The starting design is a 63-residue helical minibinder set against an ASCH domain-containing protein from the Terrabacteria group. Its structures, and every effect reported here, come from computational prediction rather than measurement.

Target sequence: MSGVYERWRFGTDNDKLVKLVLNGDKRATTSLYDEYVTNNEKVPKVGDRSIILFDDGRDACLIENVEVIVTEFKNITEDLAFIEGEGDKSLAYYRDEHIRIFKSIDTNFCDESKVVFEVFKVVEKYDF

Starting binder: DLREFRRLLKDALRELGIEVNVKEVRNFFLFLVERGITQEDFLGPGYLEDVRRAYERYEESFQ

Here is the predicted structure of the unmutated complex.
């Protein structure tokens, strides 16, 4: 029921990232803490559910947050980067990709900037 | 200020009746920034319709 759960896309190369979620490789997502503050929105919490969309707007899966870590970007570990599961799953890849994206969102982004790291599980995969 | 631009986009979408998650607002913002579109493009009269058209282009960019 789309009206009950938030519905969103990961971003650039979204269908690729959705496929990584569906095959079990991607189990987390990272966002800037300041985006929640700027938008007067509550920070994500454990138990929150979302419908992840394919590029064309079809529902791909339902996810549920199992852990939410609010920390400074520099504190993201190799284990957390592996859990996010993008690219080669290395910390180096994780850092390079997110620095590029986050500086586009906030020109003052730095290692001390707060991030929200949401670890999730797939509750249901939708067909088609 | 990029914060102000992101807030303007969120508020405009809400006024337009387009309910979106923070992550979708971020994606829309990045779509605009990548195309050289700035807050100044939305400061005139009719800005809500300008946001609506821009959001439609964002949605179409996935197709």
């Amino acid at each position: 029921m789309s009206g009950v759960y938030e519905r969103w896309r990961f971003g650039t190369d979204n269908d690729k990232l959705v496929k990584l979620v569906l095959n079990g490789d991607k189990r987390a997502t990272t966002s800037l803490y300041d985006e929640y503050v700027t938008n007067n929105e509550k920070v994500p919490k454990v138990g929150d559910r979302s419908i992840i969309l394919f590029d064309d707007g079809r529902d791909a899966c339902l996810i549920e947050n199992v852990e939410v870590i609010v920390t400074e970007f520099k504190n993201i570990t190799e284990d957390l980067a592996f859990i996010e599961g993008e690219g080669d799953k290395s910390l180096a890849y994780y850092r390079d990709e997110h620095i590029r994206i986050f500086k586009s969102i906030d020109t003052n982004f730095c290692d001390e900037s707060k991030v929200v790291f949401e670890v999730f599980k797939v509750v249901e995969k939708y067909d088609f | 200020d990029l914060r102000e631009f992101r807030r303007l986009l969120k508020d405009a979408l809400r006024e337009l009746g387009i309910e979106v998650n923070v992550k979708e607002v971020r994606n829309f913002f990045l779509f605009l920034v990548e195309r050289g579109i700035t807050q100044e493009d939305f400061l005139g009269p009719g800005y809500l319709e300008d946001v609506r058209r821009a959001y439609e282009r964002y949605e179409e960019s996935f197709q």

The binder sits mainly on its first two helices. On the first, Arg3 and Arg6 form salt bridges with target Asp34, and Lys10 and Arg14 with target Glu41. On the second, Val22 rests against target Glu35, Tyr36 and Glu41, while Lys23 and Glu24 lie on target Trp8. Arg26 and Asn27 hydrogen-bond to the backbone of that same target loop, and Phe29 and Leu30 cover target Ile105. From the fourth helix, Glu59 and Phe62 reach target Arg9. Each round is made on the current lead, the best design so far, and every swap is in the binder.

In round 1, Leu2Arg/Lys23Arg/Arg26Ser is predicted to reduce affinity sharply relative to the starting design, which stays the lead. Arg2 finds the backbone of target Ser104, and Arg23 keeps the lysine's partners while adding a salt bridge to target Glu6. Ser26, however, only hydrogen-bonds to target Glu35, where the arginine reached the backbone of target Phe10 and lay against target Ile105. Arg6 also loses target Asp34. The shorter reach at position 26 is a plausible cause, though the swaps are not separated.

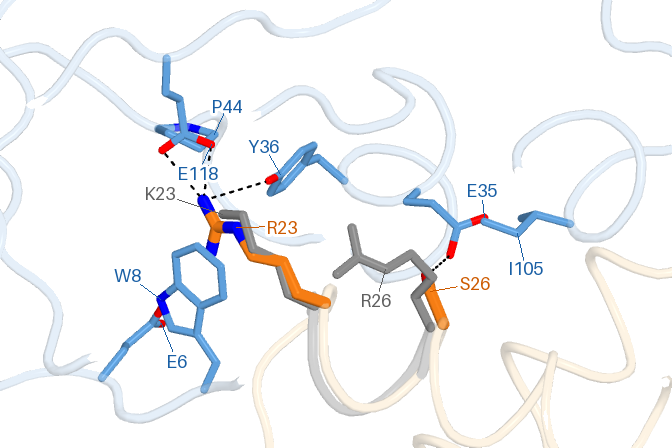
Lys23Arg and Arg26Ser among target Glu6, Trp8, Glu35, Tyr36, Ile105 and Glu118, with old side chains in gray, new ones in orange and target residues in blue. Each close-up shows one of several predicted models, with close polar atoms joined by dashes; the text counts only contacts that most of the models share.

Round 2, Leu2Asn/Val33Ile, makes predicted binding essentially no different, and the lead is unchanged. Like the leucine, Asn2 only grazes the target loop around Ile105. The longer Ile33 reaches target Ser104, which the valine did not, but this small addition at the rim seems to count for little.

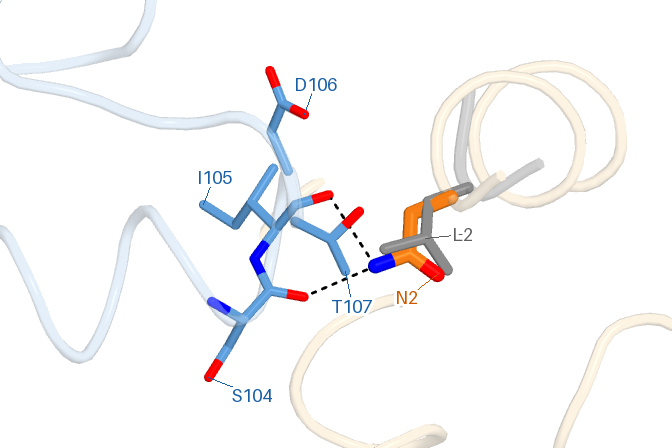
Leu2Asn beside target Ser104, Ile105, Asp106 and Thr107.

Round 3, Val22Ala/Phe62Leu, leaves the design a stronger binder in the model, and it becomes the current lead. Ala22, at the start of the second helix, touches target Tyr36 and Asn39 and makes a backbone hydrogen bond to target Glu41. Leu62 keeps the phenylalanine's contacts with target Arg9 and Asp55. Asn21 and Arg26 gain hydrogen bonds to the backbone of target Arg7 and Arg9 respectively, while Lys10 and Arg14 lose their salt bridges. Smaller side chains may let the binder settle closer, though neither swap can claim the gain alone.

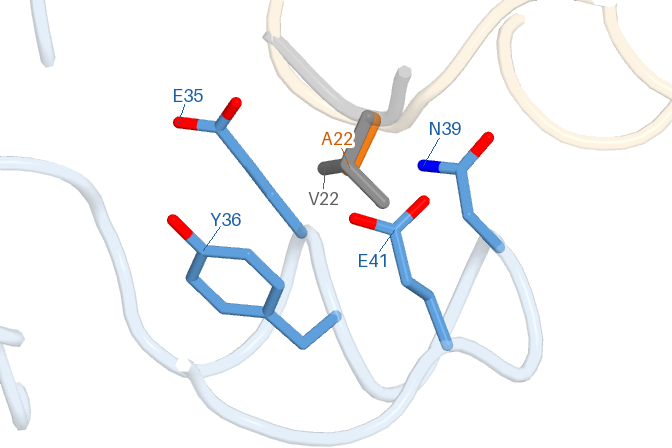
Val22Ala against target Glu35, Tyr36, Asn39 and Glu41.

Should round 4's Leu2Asn/Gly46Asp/Glu59Met be adopted, the target is expected to be held more tightly, so these swaps are carried forward. In the lead, Leu2 rests on target Thr107; Asn2 instead hydrogen-bonds to the backbone of target Ser104 and Ile105. Position 46 has no steady target contact before or after, and Met59 merely brushes target Arg9, which Glu59 had already let go. The asparagine's bonds are the most visible explanation, but it made none in round 2, so its value may depend on the surrounding changes.

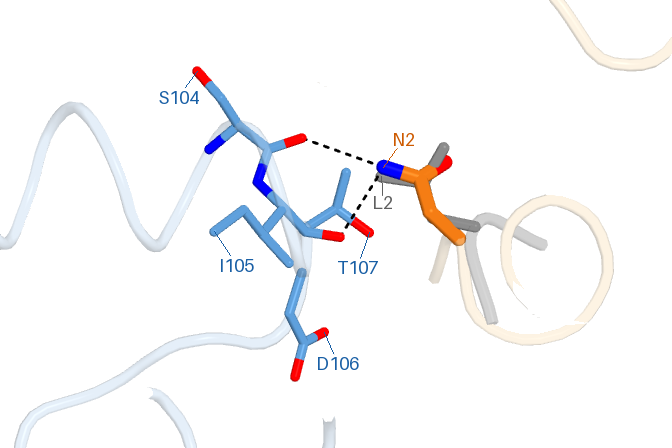
Leu2Asn with target Ser104, Ile105, Asp106 and Thr107.

In round 5, Asp1His/Lys10Glu is predicted to lower affinity greatly compared with the current lead, and is dropped. His1 loses the backbone hydrogen bond that Asp1 made to target Thr107. Glu10 still touches target Asn39 and even hydrogen-bonds to it, but brings a negative charge close to target Glu41. That repulsion probably outweighs the new bond.

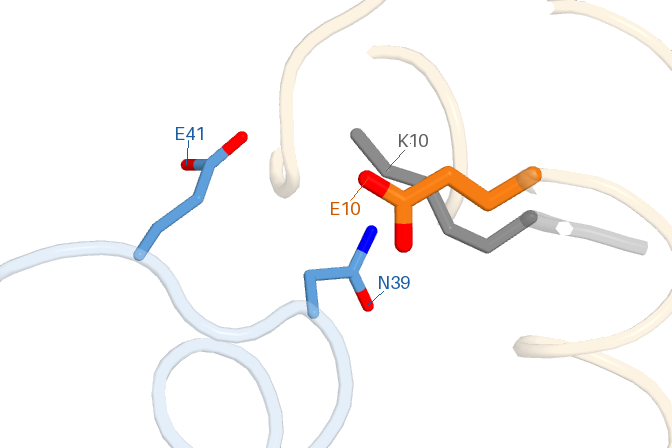
Lys10Glu near target Asn39 and Glu41.

Round 6, Arg6Glu/Asn21Ser/Asn27Arg, makes modelled binding far weaker and is set aside. No reliable placement of the binder emerges, so only the old contacts can guide us. Arg6 tied target Asp34 to Ile105, and the two asparagines hydrogen-bonded to the target loop from Glu6 to Arg9. In the old pose, a glutamate would face target Asp34 and an arginine would approach target Arg9, both unfavorable pairings.

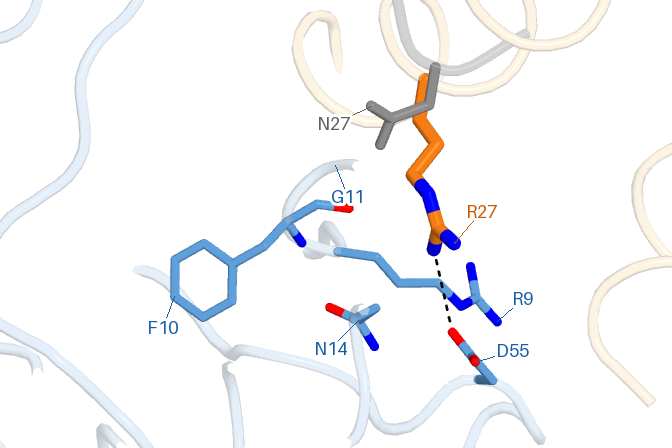
Asn27Arg with target Arg9, Phe10, Gly11, Asn14 and Asp55.

Round 7, Lys10Phe/Asn21Ala/Leu62Tyr, leaves a much weaker binder by prediction, and the lead stands. Phe10 lies against target Asn39 and Glu41 with no charge to complement the acid. Ala21 touches target Glu6 and Trp8 but cannot make the asparagine's hydrogen bonds to target Glu6 and Arg7. Tyr62 keeps the leucine's partners. Trading polar interactions for nonpolar contact appears a poor bargain on this polar surface.

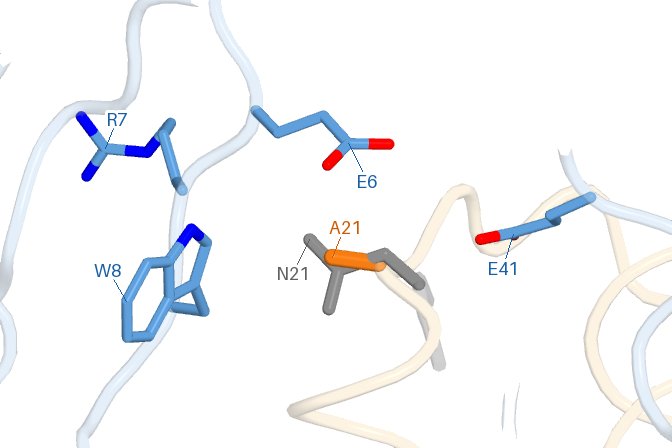
Asn21Ala beside target Glu6, Arg7, Trp8 and Glu41.

With round 8's Arg6Gln/Arg7Ser/Lys23Ala, the computed hold on the target is far looser, so the swaps are not kept. Gln6 loses the salt bridge to target Asp34 and the hydrogen bond to target Ile105. Ala23 still touches target Trp8 but no longer reaches target Tyr36 or Glu118. Binder position 7 is marginal either way. Lys10 regains target Glu41, which apparently cannot make up for the missing long, basic side chains.

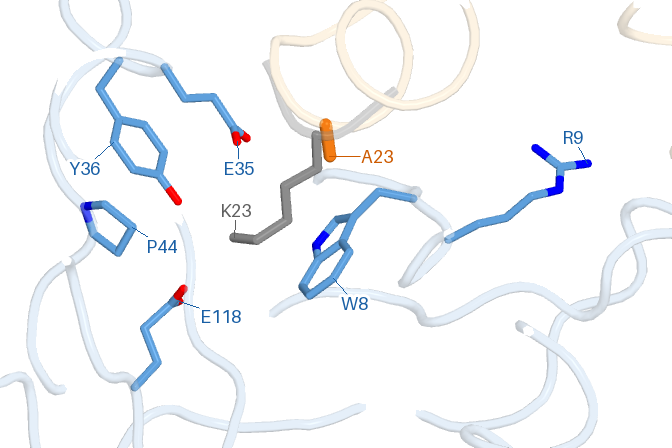
Lys23Ala among target Trp8, Arg9, Glu35, Tyr36, Pro44 and Glu118.

In round 9, Asp1Ser/Gln39Ile is predicted to preserve affinity, and the current lead remains. Binder position 39, on the third helix, has no steady target contact with either side chain. Ser1 gives up the hydrogen bond to target Thr107 at no evident cost, which suggests that Lys10Glu was the more damaging swap in round 5.

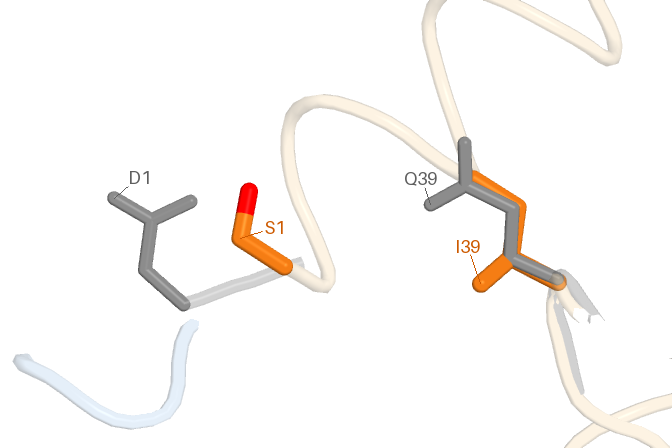
Asp1Ser and Gln39Ile, with the old binder laid onto the new pose and no target residue close enough to draw.

Round 10, Arg14Lys/Val33Ile, makes no appreciable difference to predicted binding and is not taken up. Arg14 no longer engages the target in the lead, and Lys14 does not either. Ile33 firms up a glancing contact with target Ser104, again without apparent benefit.

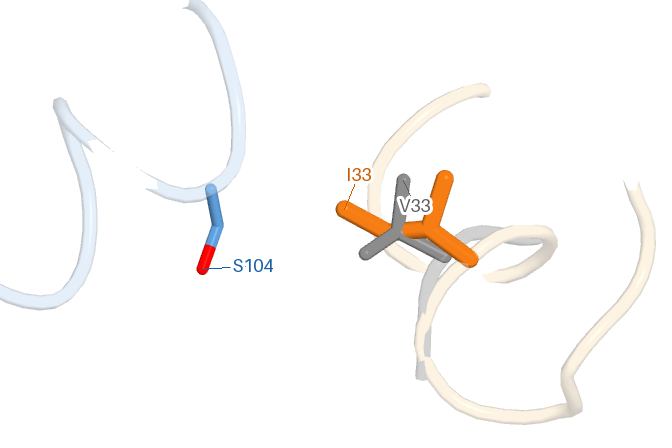
Val33Ile next to target Ser104.

Round 11, Asp1Ser/Arg26Asp/Leu62Lys, yields what is computed to be a far weaker binder, with no dependable pose, and is discarded. In the lead, Arg26 bonds to the backbone of target Arg9 and Phe10, pairs with target Glu35 and rests on target Ile105. An aspartate is too short to span these and carries the same charge as the glutamate. Lys62 would put a positive charge where leucine met target Arg9. Since Asp1Ser was tolerated earlier, suspicion falls on the other two swaps.

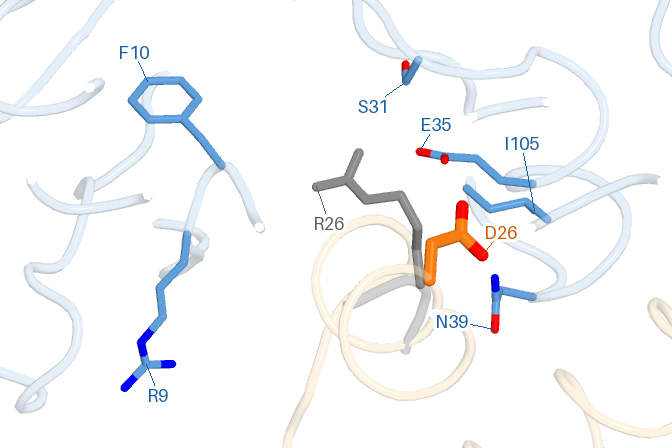
Arg26Asp with target Arg9, Phe10, Ser31, Glu35, Asn39 and Ile105.

Should round 12's Leu16Ala/Val20Ala/Gln39Ile be adopted, the target is expected to be held about equally tightly, so the lead stays. None of the original side chains has a steady target contact, and afterwards only Ala20 skims target Asn39. These positions seem to have little bearing on the interface.

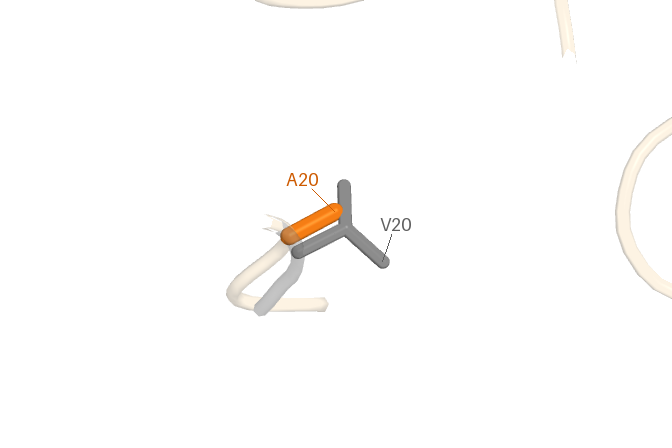
Val20Ala, with no target residue close enough to draw.

In round 13, Asp1Asn/Arg3His/Arg26Ser is predicted to cut affinity steeply and is rejected. The binder cannot be placed with confidence. The swaps remove Arg3, which paired with target Asp34, and Arg26, with its links across the middle of the site. Histidine is shorter and mostly uncharged, and serine cannot match arginine's reach, so either could contribute.

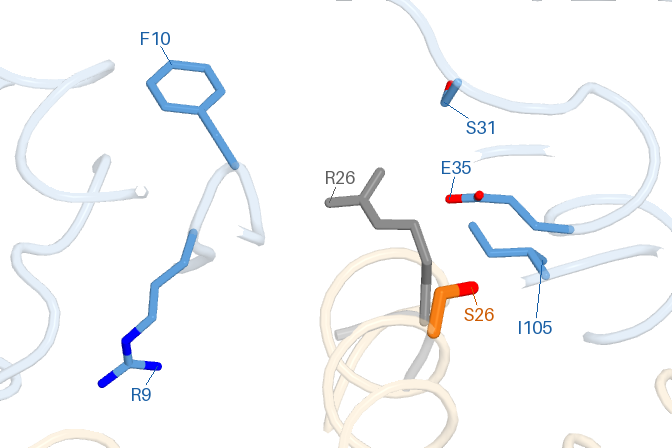
Arg26Ser with target Arg9, Phe10, Ser31, Glu35 and Ile105.

Round 14, Arg6Val/Leu62His, makes binding much weaker in the model, and the lead is retained. Val6 loses target Asp34 and Ile105 and only grazes target Asn39. His62 keeps the leucine's contacts and adds a main-chain hydrogen bond with target Asp56. Elsewhere, Asn21, Lys23 and Arg26 each lose hydrogen bonding, to target Arg7, Tyr36 and Arg9 respectively. The disturbance thus seems to spread to the second helix, even though Lys10 recovers target Glu41.

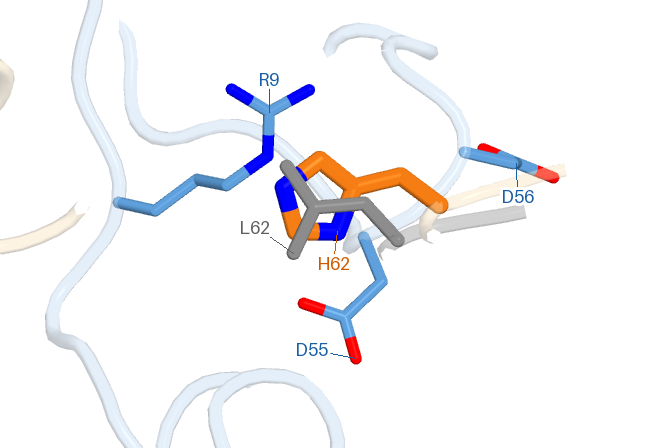
Leu62His beside target Arg9, Asp55 and Asp56.

Round 15, Val25Lys/Leu62Gln, leaves the design a far weaker predicted binder and is not carried forward. Lys25 exchanges the valine's contact with target Asn39 for a salt bridge to target Glu41, and Gln62 still lies on target Arg9 and Asp55. These local contacts do not explain the drop. Asn21 and Arg26 do lose the backbone bonds they gained in round 3, which may signal a shifted fit.

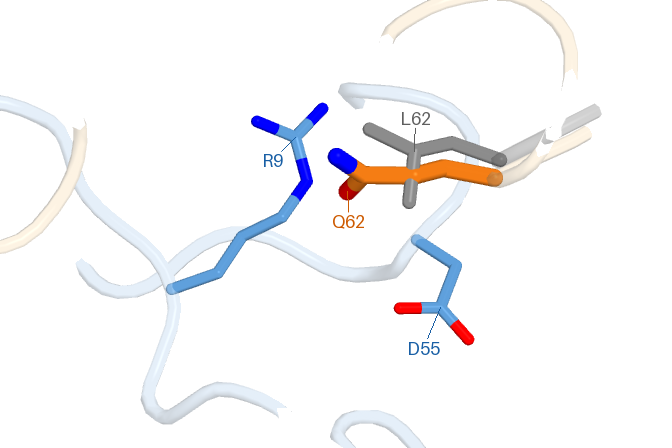
Leu62Gln against target Arg9 and Asp55.

With round 16's Asp1Ser/Val20Ala/Leu43Gln, the modelled hold on the target is about as tight as before, and the lead is kept. Ser1 again releases target Thr107, and positions 20 and 43 have no steady target contact in either form. Asn21 and Arg26 lose the same backbone bonds as in round 15, so that loss alone is unlikely to explain a large decline.

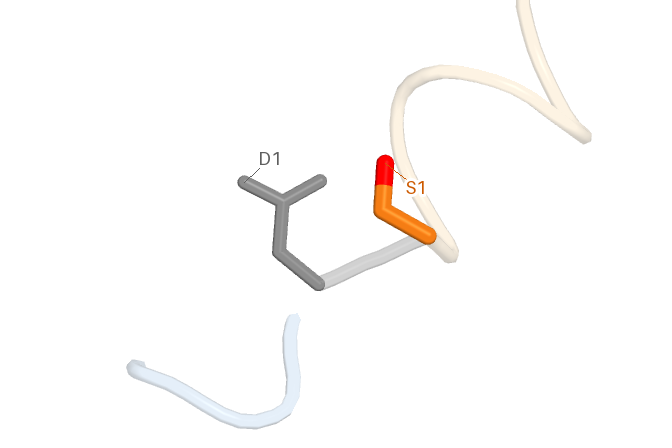
Asp1Ser, with the old binder laid onto the new pose and no target residue near enough to draw.

In round 17, Ala22Val/Lys23Arg/Arg26Ser is predicted to reduce affinity severely and is dropped. Val22 lacks the alanine's backbone bond to target Glu41. Arg23 stays on target Trp8 but turns from target Tyr36 and Glu118 toward target Thr29 and Thr30. Ser26 again holds only target Glu35, and Arg6 moves from target Asp34 to Glu35. As in round 1, the paired swaps at 23 and 26 come with a rearranged interface, and their effects cannot be told apart.

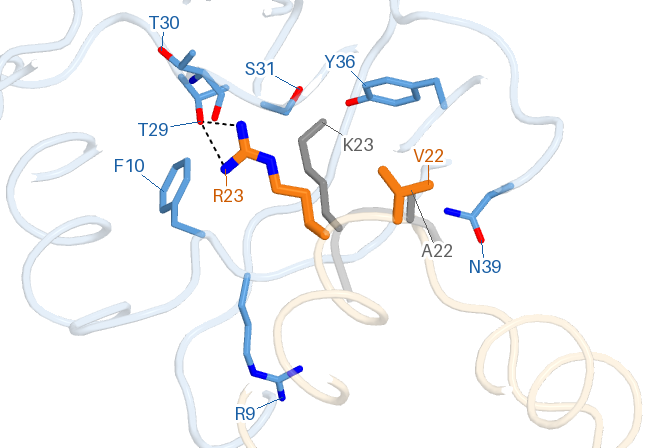
Lys23Arg and Ala22Val among target Arg9, Phe10, Thr29, Thr30, Ser31, Tyr36 and Asn39.

Round 18, Asp1Thr/Leu62Thr, makes predicted binding far weaker and is set aside. Thr1 loses target Thr107, as the tolerated serine did, so position 62 is the likelier source. Thr62 hydrogen-bonds to the backbone of target Asp55 and Asp56 but no longer touches target Arg9. A larger nonpolar side chain may be needed to cover that arginine's hydrocarbon stem. Contact alone seems insufficient, since Tyr62, His62 and Gln62 all kept it in designs that also fared poorly.

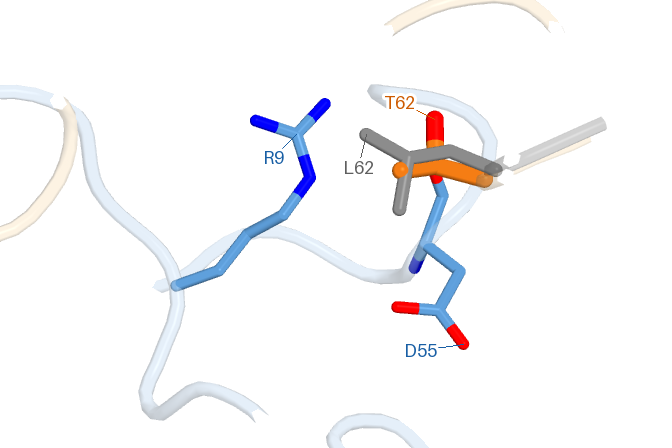
Leu62Thr beside target Arg9 and Asp55.

Round 19, Arg6Tyr/Leu30Gly, leaves a much weaker binder in the model, and the current lead holds. Tyr6 rests on target Asn39 instead of linking target Asp34 and Ile105. Gly30 gives up the leucine's contact with target Ser104 and Ile105, and glycine may also destabilize the second helix. Ala22 loses its bond to target Glu41. Both swaps uncover target Ile105, a plausible reason for the decline.

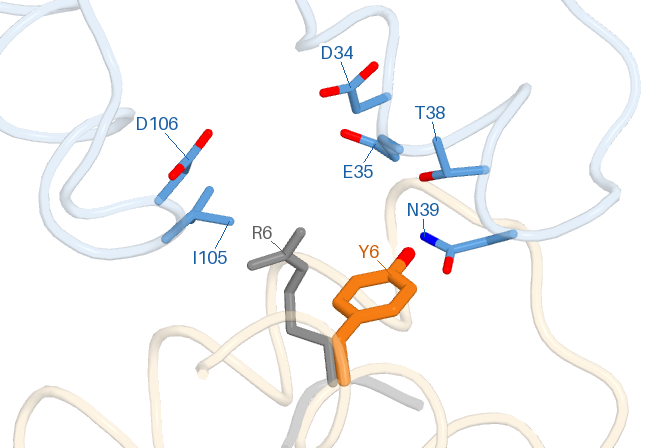
Arg6Tyr among target Asp34, Glu35, Thr38, Asn39, Ile105 and Asp106.

The best design overall is the one from round 4, carrying Leu2Asn/Val22Ala/Gly46Asp/Glu59Met/Phe62Leu. It is predicted to bind far better than the starting design, and its interface is modelled with confidence.

Final binder: DNREFRRLLKDALRELGIEVNAKEVRNFFLFLVERGITQEDFLGPDYLEDVRRAYERYMESLQ

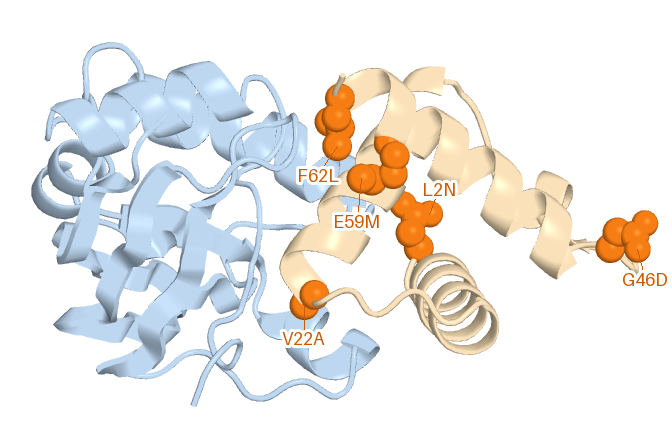
The whole final complex, with the target in pale blue, the binder in pale orange and side chains that differ from the start as orange spheres.

For this target, the predictions favor long, basic side chains that meet an acid and touch something else as well. Binder Arg6 links target Asp34 to Ile105, Lys23 links target Trp8, Tyr36 and Glu118, and Arg26 spans target Glu35, Ile105 and the backbone of Arg9 and Phe10. Every design that replaced one of these scored far worse, though always alongside other swaps. Arg3 adds to the pairing with target Asp34, and Asn21, Glu24 and Asn27 supply polar partners for the target loop from Glu6 to Arg9.

Around that core, the predictions favor nonpolar cover for target Ile105 from Phe29 and Leu30, and a leucine at position 62 against target Arg9 and Asp55. A small alanine at 22 and a hydrogen-bonding asparagine at 2 both belong to improved designs, although neither was tested alone. Binder positions 1, 14, 16, 20, 33, 39 and 43 accept at least some swaps with little predicted effect.

The predictions argue against acids facing target Asp34, Glu35 or Glu41, against shortening the basic side chains, and against polar replacements at position 62. Extra salt bridges to target Glu41 repeatedly appear in designs predicted to be much weaker, so they look like no substitute for keeping the central contacts intact.